User: The target is an acyl carrier protein from Streptomyces: MSEPTPPSAPDADALLALVLATAGEVFGHQVVATDDFFALGGDSVAAVELATSLEERLDLDVDSRLIFSTDSIGDLAHHLLRAAGETATTADRGPAVGEDR
The starting minibinder is: PSERERRRREKLIELFEEEIVPGYKILLLEAAGEEPSEELKRKAEELYRLKEIDFMLREVDSIIDYFRRSPEDEELVRKAEEVRRKLEELRAAQ

A model of the two together, with the target as the first chain:
């Protein structure tokens, strides 16, 4: 039985499935991890729709340029997984307020 | 007018100004036989990979269609329509 995960950081399989489903909503058809955003016919409006939907669903800032810069939708999900892990880790380990002067 | 709509609008404006406008300038320079600076190429890196005139026209048309529904965006629409007009001139010259 694995350790509980932070509530704000979904696991890798769940994140990938969410990203693929969200992209499928934007493009109007099934999207798989190896699909390239541009090959799907992605444009500025599609990238913004995808980024905005992902921000809401993941509670993360998603830069539309990230969507353009990744090689595939699966690669996008991988970047978002790392960002979610960093957010949860940072919130847990916040630095102590400095005592020295 | 939800927070989602406001954020979507902000992201589209940013893409237009930071990717589409620089990509358009690259196309103008290339049509004049000039090489764009590395800084200009870097600013438009994502859209620069898809800088063919037909793709840029599609991008600009999408921006115009999105913002034309709001009278508050008249200045942005006029700028995008000018970019579109210049892209059409470049396409006709090919």
């Amino acid at each position: 039985m694995s350790e509980p995960t932070p509530p704000s950081a979904p696991d890798a399989d769940a994140l990938l499935a969410l990203v693929l489903a969200t992209a499928g909503e934007v493009f109007g058809h099934q999207v798989v991890a190896t699909d390239d955003f541009f090959a799907l016919g992605g444009d500025s409006v599609a990238a913004v729709e995808l980024a905005t939907s992902l921000e809401e669903r993941l509670d993360l800032d998603v830069d539309s340029r990230l969507i353009f810069s990744t090689d595939s939708i699966g690669d996008l999900a991988h970047h978002l997984l790392r960002a979610a892990g960093e957010t949860a880790t940072t919130a847990d380990r916040g630095p102590a307020v400095g005592e020295d002067r | 007018p939800s927070e989602r709509e406001r954020r979507r609008r902000e992201k589209l404006i940013e893409l237009f100004e930071e990717e589409i406008v620089p990509g358009y300038k690259i196309l103008l320079l290339e049509a004049a036989g000039e090489e764009p600076s590395e800084e200009l190429k870097r600013k438009a890196e994502e859209l620069y990979r898809l800088k063919e005139i037909d793709f840029m026209l599609r991008e600009v048309d999408s921006i115009i269609d999105y913002f034309r529904r709001s009278p508050e965006d008249e200045e942005l629409v006029r700028k995008a329509e000018e970019v579109r007009r210049k892209l059409e001139e470049l396409r006709a010259a090919q």

Advisor: All structures and binding outcomes here are computational predictions, and none has been measured.

User: The first candidate is K11R+S62G. Binder K11 lies against target V48 and A51, salt-bridges E55 and hydrogen-bonds to the V62 backbone. Binder S62 hydrogen-bonds to target D43 and touches V45. Does the pair make the binder stick better?

Advisor: No, predicted binding is far worse, and the starting design remains the incumbent. No reliable pose emerges, so contacts cannot explain the loss. Arginine may fit lysine's site poorly, or glycine may loosen the third helix.

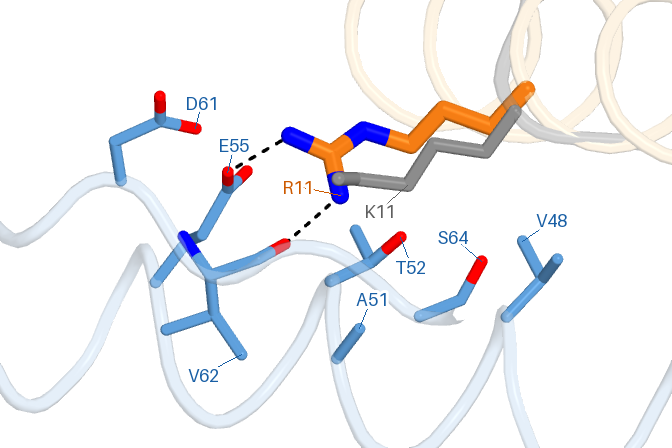
Binder swap K11R near target V48, A51, E55 and V62, with the old side chain gray, the new one orange and target residues blue. These views use one predicted model apiece and draw its polar contacts as dashes; the discussion ignores those that don't recur across predictions.

User: Binder E46, in the second helix, touches target S69, while loop residue D73 has no steady contact. Does E46A+D73L lose or gain affinity?

Advisor: It gains predicted affinity and becomes the incumbent. A46 only grazes target F68 and L73 makes no lasting contact, but binder R49 now pairs with target D36 and rests on F38. Shedding negative charge may suit this acidic target, though neither swap is tested alone.

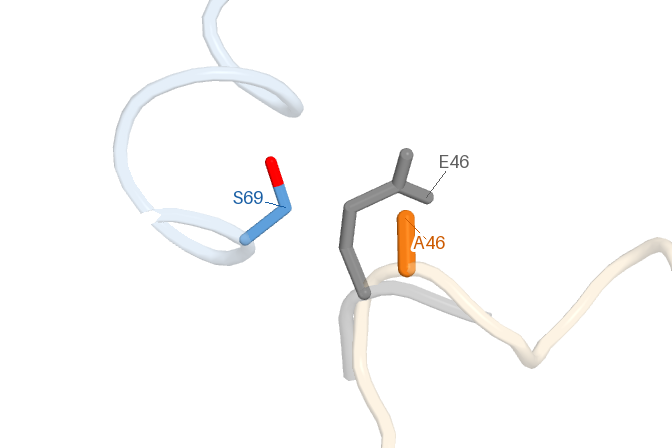
E46A near target S69, with the old binder laid onto the new pose.

User: Binder E59, in the third helix, touches target D43 and hydrogen-bonds to the backbone and side chain of S44. Does E59D make the binder less effective?

Advisor: No, it is predicted to be more effective, and D59 is carried forward. Aspartate keeps the S44 hydrogen bonds despite the like charge of nearby D43, and binder F55 gains contact with D43. The shorter side chain probably fits this spot at the start of a target helix more snugly.

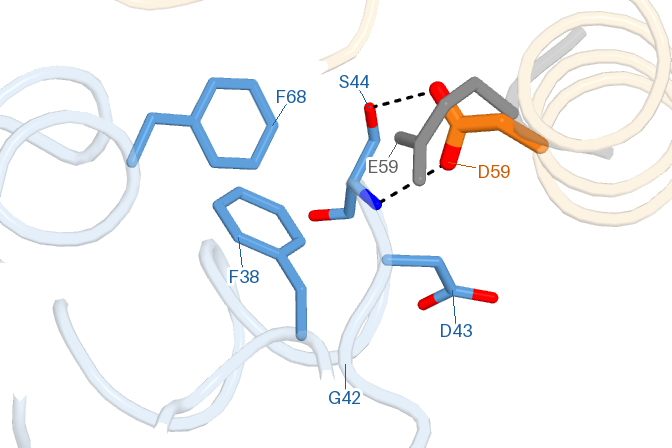
E59D beside target G42, D43 and S44.

User: Binder R8, in the first helix, leans on target V48. Is R8L a gain or a loss?

Advisor: Seemingly neither in the model, so the incumbent stays. Leucine touches target V48 and E49. Binder R4 picks up a salt bridge to E49, and binder R7 trades E55 for E56, so neighbouring arginines may compensate for the missing charge.

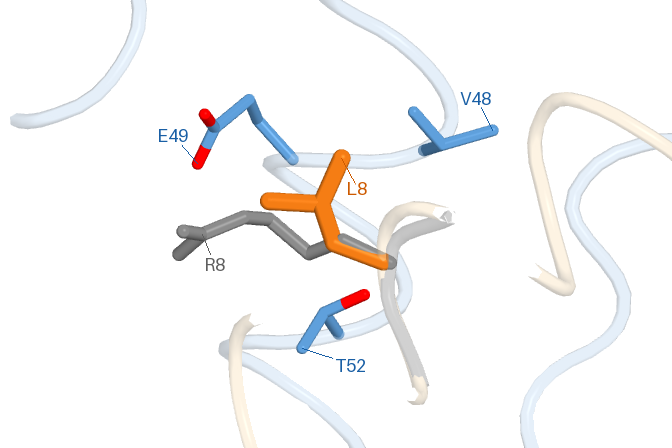
R8L near target V48, E49 and T52.

User: Binder E19 and A46 both rest against target R65. Does E19R+A46G strengthen, weaken or preserve binding?

Advisor: It weakens binding, by this estimate, and is dropped. R19 puts positive charge beside target R65, G46 just brushes F68, and binder R49 loses its bridge to D36. Repulsion or a more flexible second helix could be responsible.

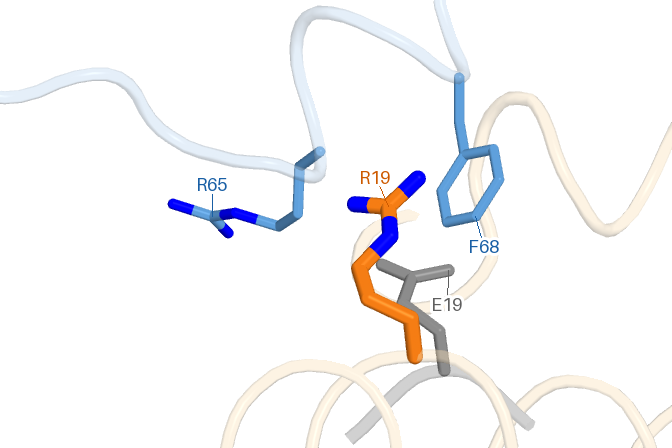
E19R near target R65 and F68.

User: Next is R4Y+A46D+R49H+D59T. Binder R4 bonds to target S53 and E56, A46 touches R65, R49 engages D36 and F38, and D59 bonds to S44. What is the consequence for target engagement?

Advisor: Probably much weaker engagement, so nothing is kept. Y4 retains target S53 and touches T52 but loses the E56 salt bridge. D46 loses contact, H49 holds only F38, and T59 touches S44 without hydrogen bonding. The lost polar pairings plausibly add up, but no single swap can be blamed.

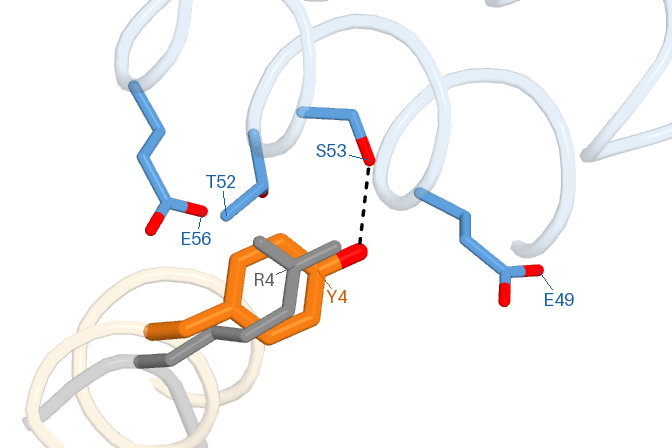
R4Y near target T52, S53 and E56.

User: Binder K11 grips target E55 and the V62 backbone, L15 lies across S44, S64, R65 and F68, S62 bonds to D43, and I63 touches S44. Does K11Y+L15A+S62A+I63R make the binder stick better?

Advisor: No, modelled binding is far worse, and the incumbent stands. Y11 hydrogen-bonds to target D63 and the S64 backbone instead of lysine's partners, and A15 no longer reaches the target. A62 merely touches D43, while R63 bonds to S44. The new bonds apparently cannot replace the lost salt bridge and leucine packing.

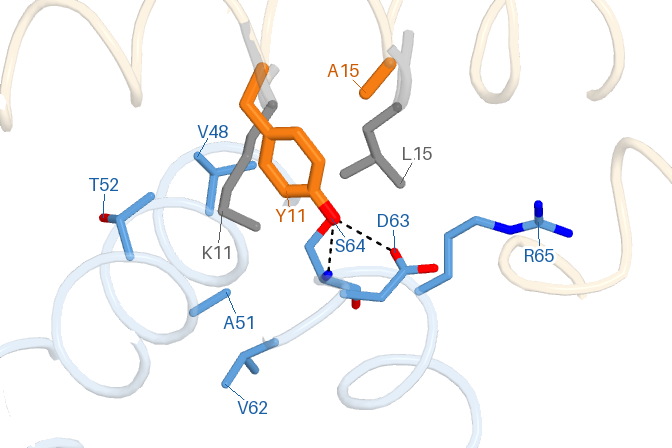
K11Y+L15A near target V48, D63, S64 and R65.

User: Binder loop residue L50 sits on target F38. Does L50S lose or gain affinity?

Advisor: Neither is predicted, and leucine stays. Serine still touches F38, which suggests that this contact does not need a large hydrophobic side chain.

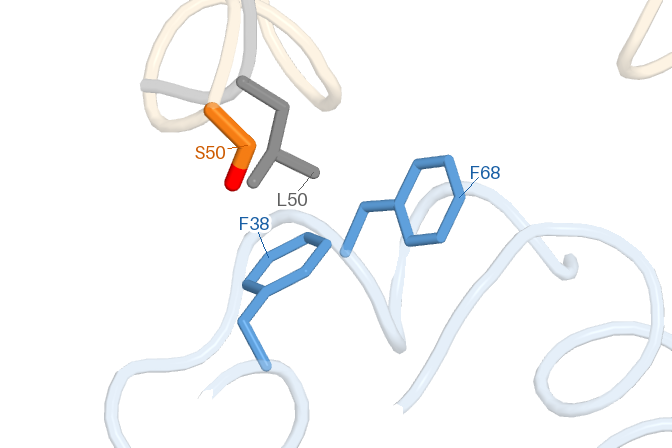
L50S near target F38 and F68.

User: Binder E18 grazes target R65, and binder I20 grazes S44. Does E18R+I20L make the binder less effective?

Advisor: No, it is about equally effective in the prediction and is not adopted. R18 lies against target R65 despite their like charges, L20 has no steady contact, and binder R7 loses its E55 bridge. Both swapped positions seem peripheral.

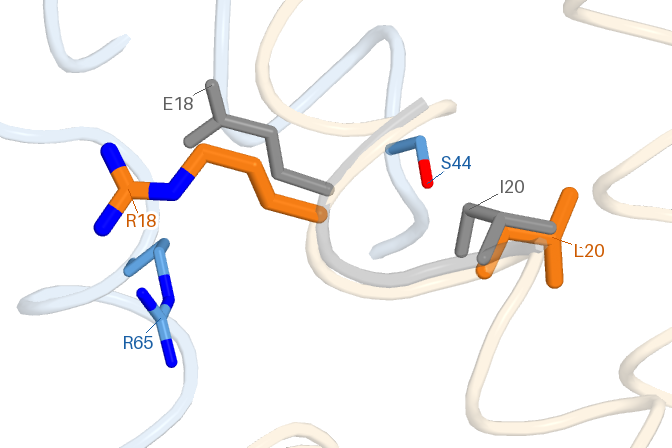
E18R+I20L near target S44 and R65.

User: Binder R7 salt-bridges target E55, and D59 hydrogen-bonds to S44. Is R7N+D59I a gain or a loss?

Advisor: Seemingly a large loss in the model, so it is set aside. N7 hardly reaches target T52. I59 contacts D43, S44 and F68, but only its backbone can bond to S44. Binder K11 also loses A51 and the V62 backbone. Extra hydrophobic contact appears a poor trade for these polar interactions.

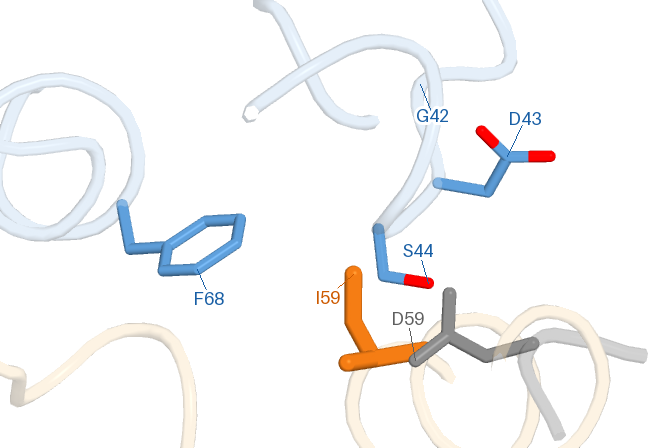
D59I near target D43, S44 and F68.

User: Binder L12 touches target S44 and V48, A46 meets R65, R49 holds D36 and F38, and D59 bonds to S44. Does L12R+A46F+R49K+D59F strengthen, weaken or preserve binding?

Advisor: It weakens binding greatly, by this estimate, and the incumbent is unchanged. R12 keeps only target V48, F46 touches R65 and S69, and K49 bridges D36 and D71. F59 spreads over F38, D43, S44 and F68 without hydrogen bonds. Binder L47 loses F68 and L15 loses S64, hinting that the added bulk displaces existing packing.

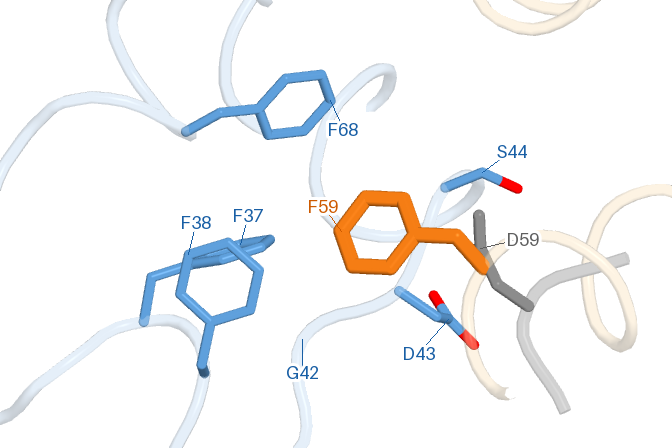
D59F near target F38, D43, S44 and F68.

User: Binder R49 salt-bridges target D36 and rests on F38. What does R49N do to engagement?

Advisor: Probably little, and R49 is retained. Asparagine has no steady target contact, while binder R7 gains a touch on T52. The D36 bridge therefore looks dispensable, perhaps because water competes for exposed charges.

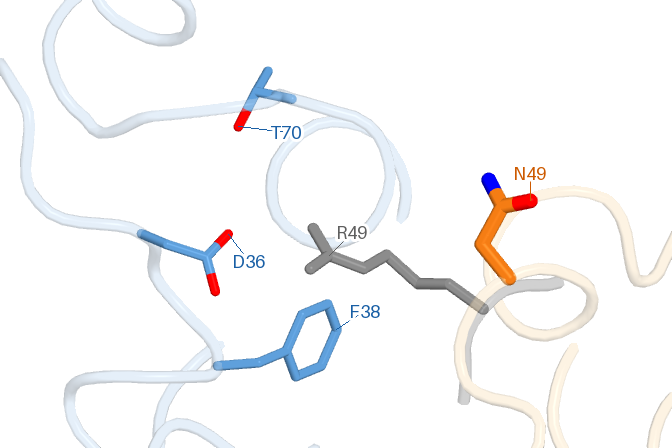
R49N near target D36, F38 and T70.

User: Binder A46 touches target R65, and D59 bonds to S44. Does A46E+D59E make the binder stick better?

Advisor: No, computed binding is far worse, so both reversions are discarded. E59 keeps the S44 hydrogen bonds, but E46 has no steady contact. Binder L47, L50 and F55 lose target F68, F38 and D43, respectively. The longer side chains may hold the surfaces apart, consistent with the earlier predicted gains on shortening them.

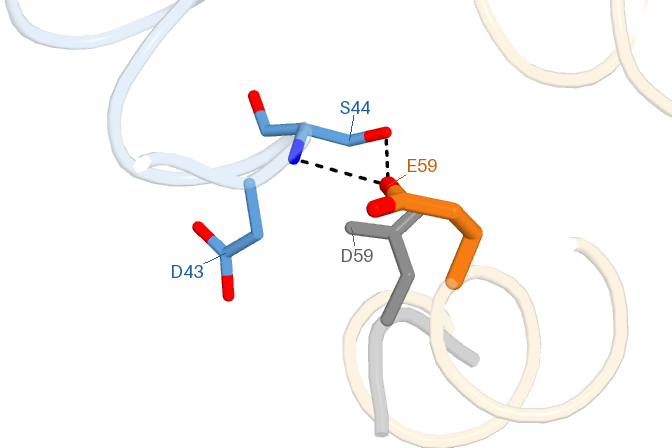
D59E beside target D43 and S44.

User: Binder R7 pairs with target E55, L15 covers S44, S64, R65 and F68, L47 touches F68, and L50 touches F38. Does R7Q+L15Y+L47Y+L50E lose or gain affinity?

Advisor: It loses predicted affinity and is not kept. Q7 only skims target T52, Y15 keeps leucine's partners except S64, and Y47 and E50 lose contact. Poorer packing on the target's phenylalanines may contribute, as may the missing salt bridge.

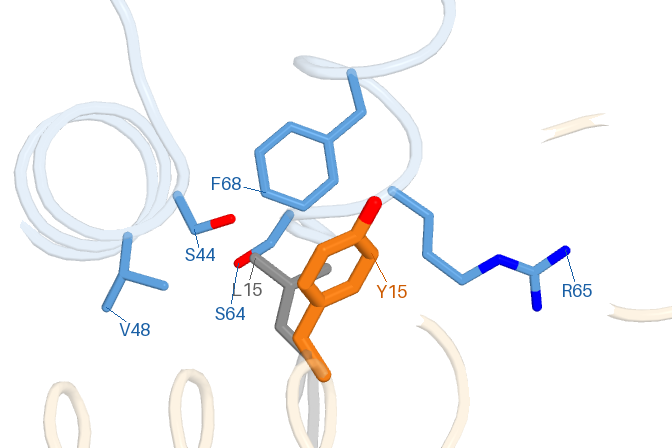
L15Y near target S44, S64, R65 and F68.

User: Binder D59 hydrogen-bonds to target S44, close to D43. Does D59Y alone make the binder less effective?

Advisor: Yes, it is predicted to be less effective, so aspartate stays. Tyrosine touches target F38, G42, D43, S44 and F68, and binder R58 gains bonds to the target backbone. However, Y59 bonds to S44 only through its backbone, and binder K11, L15 and F55 each lose contact somewhere. A compact hydrogen-bond acceptor seems to matter more here than broad coverage.

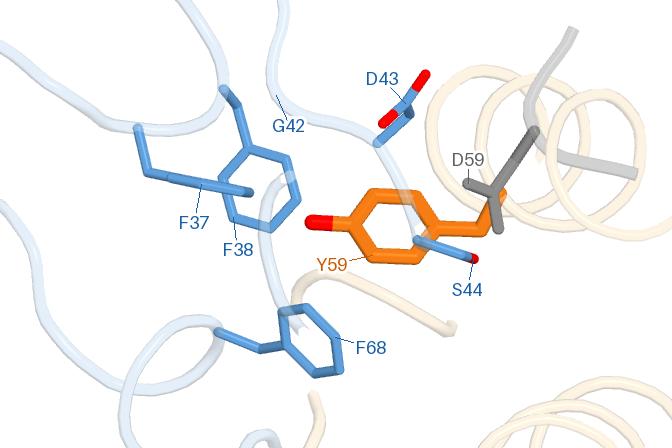
D59Y near target F38, G42, D43, S44 and F68.

User: Binder E19 touches target R65, and F55 lies on F38 and D43. Is E19R+F55H a gain or a loss?

Advisor: Seemingly a loss in the model, leaving the incumbent in place. R19 again sits against the like charge of target R65, and H55 has no steady contact. Both E19R candidates fare worse, which fits repulsion, but each also carries a swap that gives up packing.

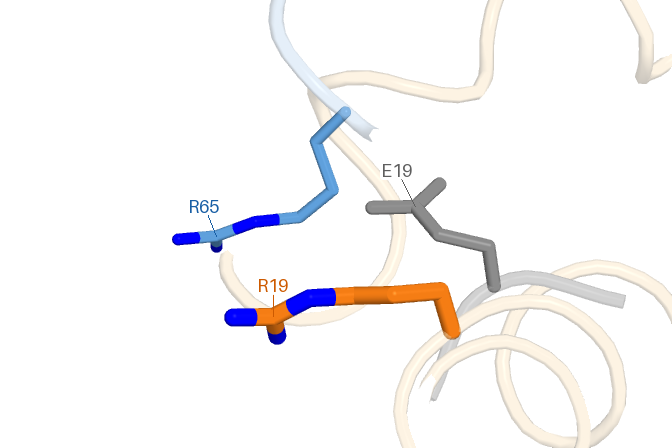
E19R beside target R65.

User: Binder L12 touches target S44 and V48, and L50 touches F38, while R9 and Y48 have no steady contact. Does R9A+L12M+Y48V+L50V strengthen, weaken or preserve binding?

Advisor: It strengthens binding, by this estimate, and becomes the incumbent. M12 adds target V45 to leucine's partners, and binder L15 now reaches target V48. Binder V50 keeps F38, while binder A9 and V48 stay out of contact. Flexible methionine may fit the valine patch better, though the gain belongs to the whole set.

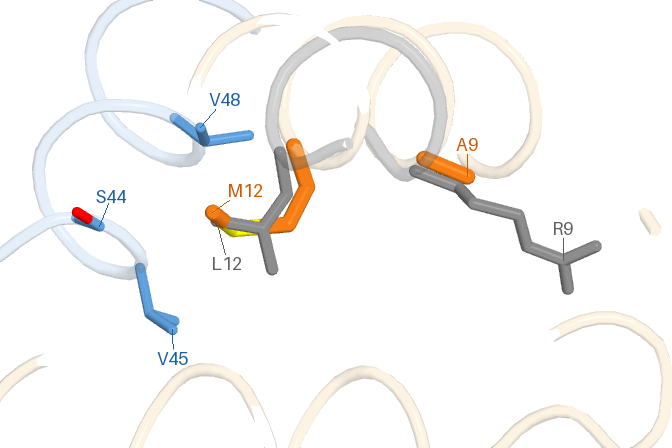
L12M and R9A, shown with target S44, V45 and V48.

User: Binder R7 bridges target E55. K11 now bridges E55 and D61, bonds to the V62 backbone and lies against V48, A51 and T52. What does R7Q+K11Y do to engagement?

Advisor: Probably much weaker engagement, so neither swap is kept. Q7 hardly touches target E55. Y11 hydrogen-bonds to it and touches V48 and T52, but the salt bridges and the V62 bond disappear. Leaving this acidic patch without its positive partners is a likely cause.

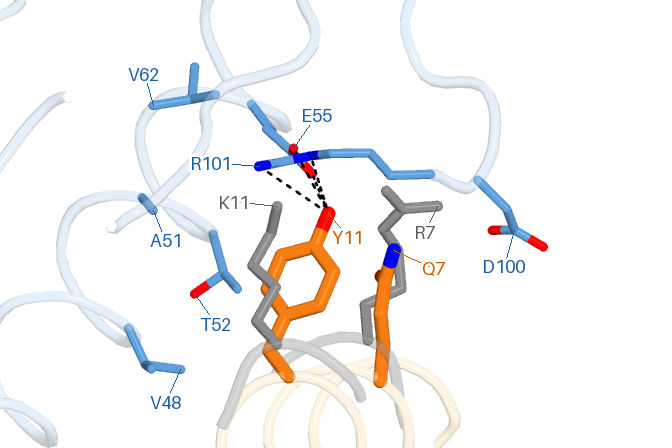
K11Y+R7Q near target V48, T52, E55 and V62.

User: Which design is best overall?

Advisor: The incumbent, carrying R9A+L12M+E46A+Y48V+L50V+E59D+D73L, has a confidently modelled interface and is predicted to bind far better than the start.
Its sequence is: PSERERRRAEKMIELFEEEIVPGYKILLLEAAGEEPSEELKRKAEALVRVKEIDFMLRDVDSIIDYFRRSPELEELVRKAEEVRRKLEELRAAQ

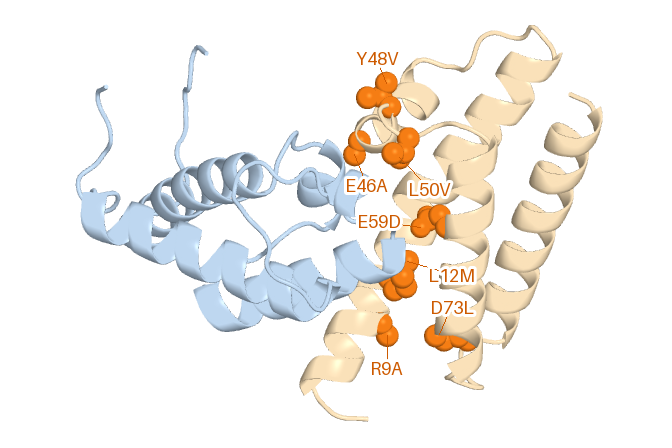
The final complex, with the target pale blue, the binder pale orange and side chains that differ from the start as orange spheres.

User: What does this target want from a binder?

Advisor: The predictions favor a first helix whose positive side chains, R4, R7 and K11, face target E56, E55 and D61. Lysine at 11 looks especially valuable, since it also reaches the V62 backbone, although it is only ever replaced alongside other swaps. Next to these, they favor medium-sized hydrophobic residues, with binder M12 and L15 over target S44, V45 and V48, and binder L47 and F55 on target F68 and F38.

The clearest preference is aspartate at binder 59, short and able to hydrogen-bond to target S44, with binder S62 bonding to D43 nearby. Alanine is favored at 46. Binder positions 8, 18, 20, 49 and 50 appear more tolerant.

The predictions argue against longer or hydrophobic side chains at 59, even when they touch more of the target. With less certainty, because the swaps come in groups, they also disfavor acidic, bulky or glycine residues at 46, arginine at 19, and removing the positive charges that face target E55.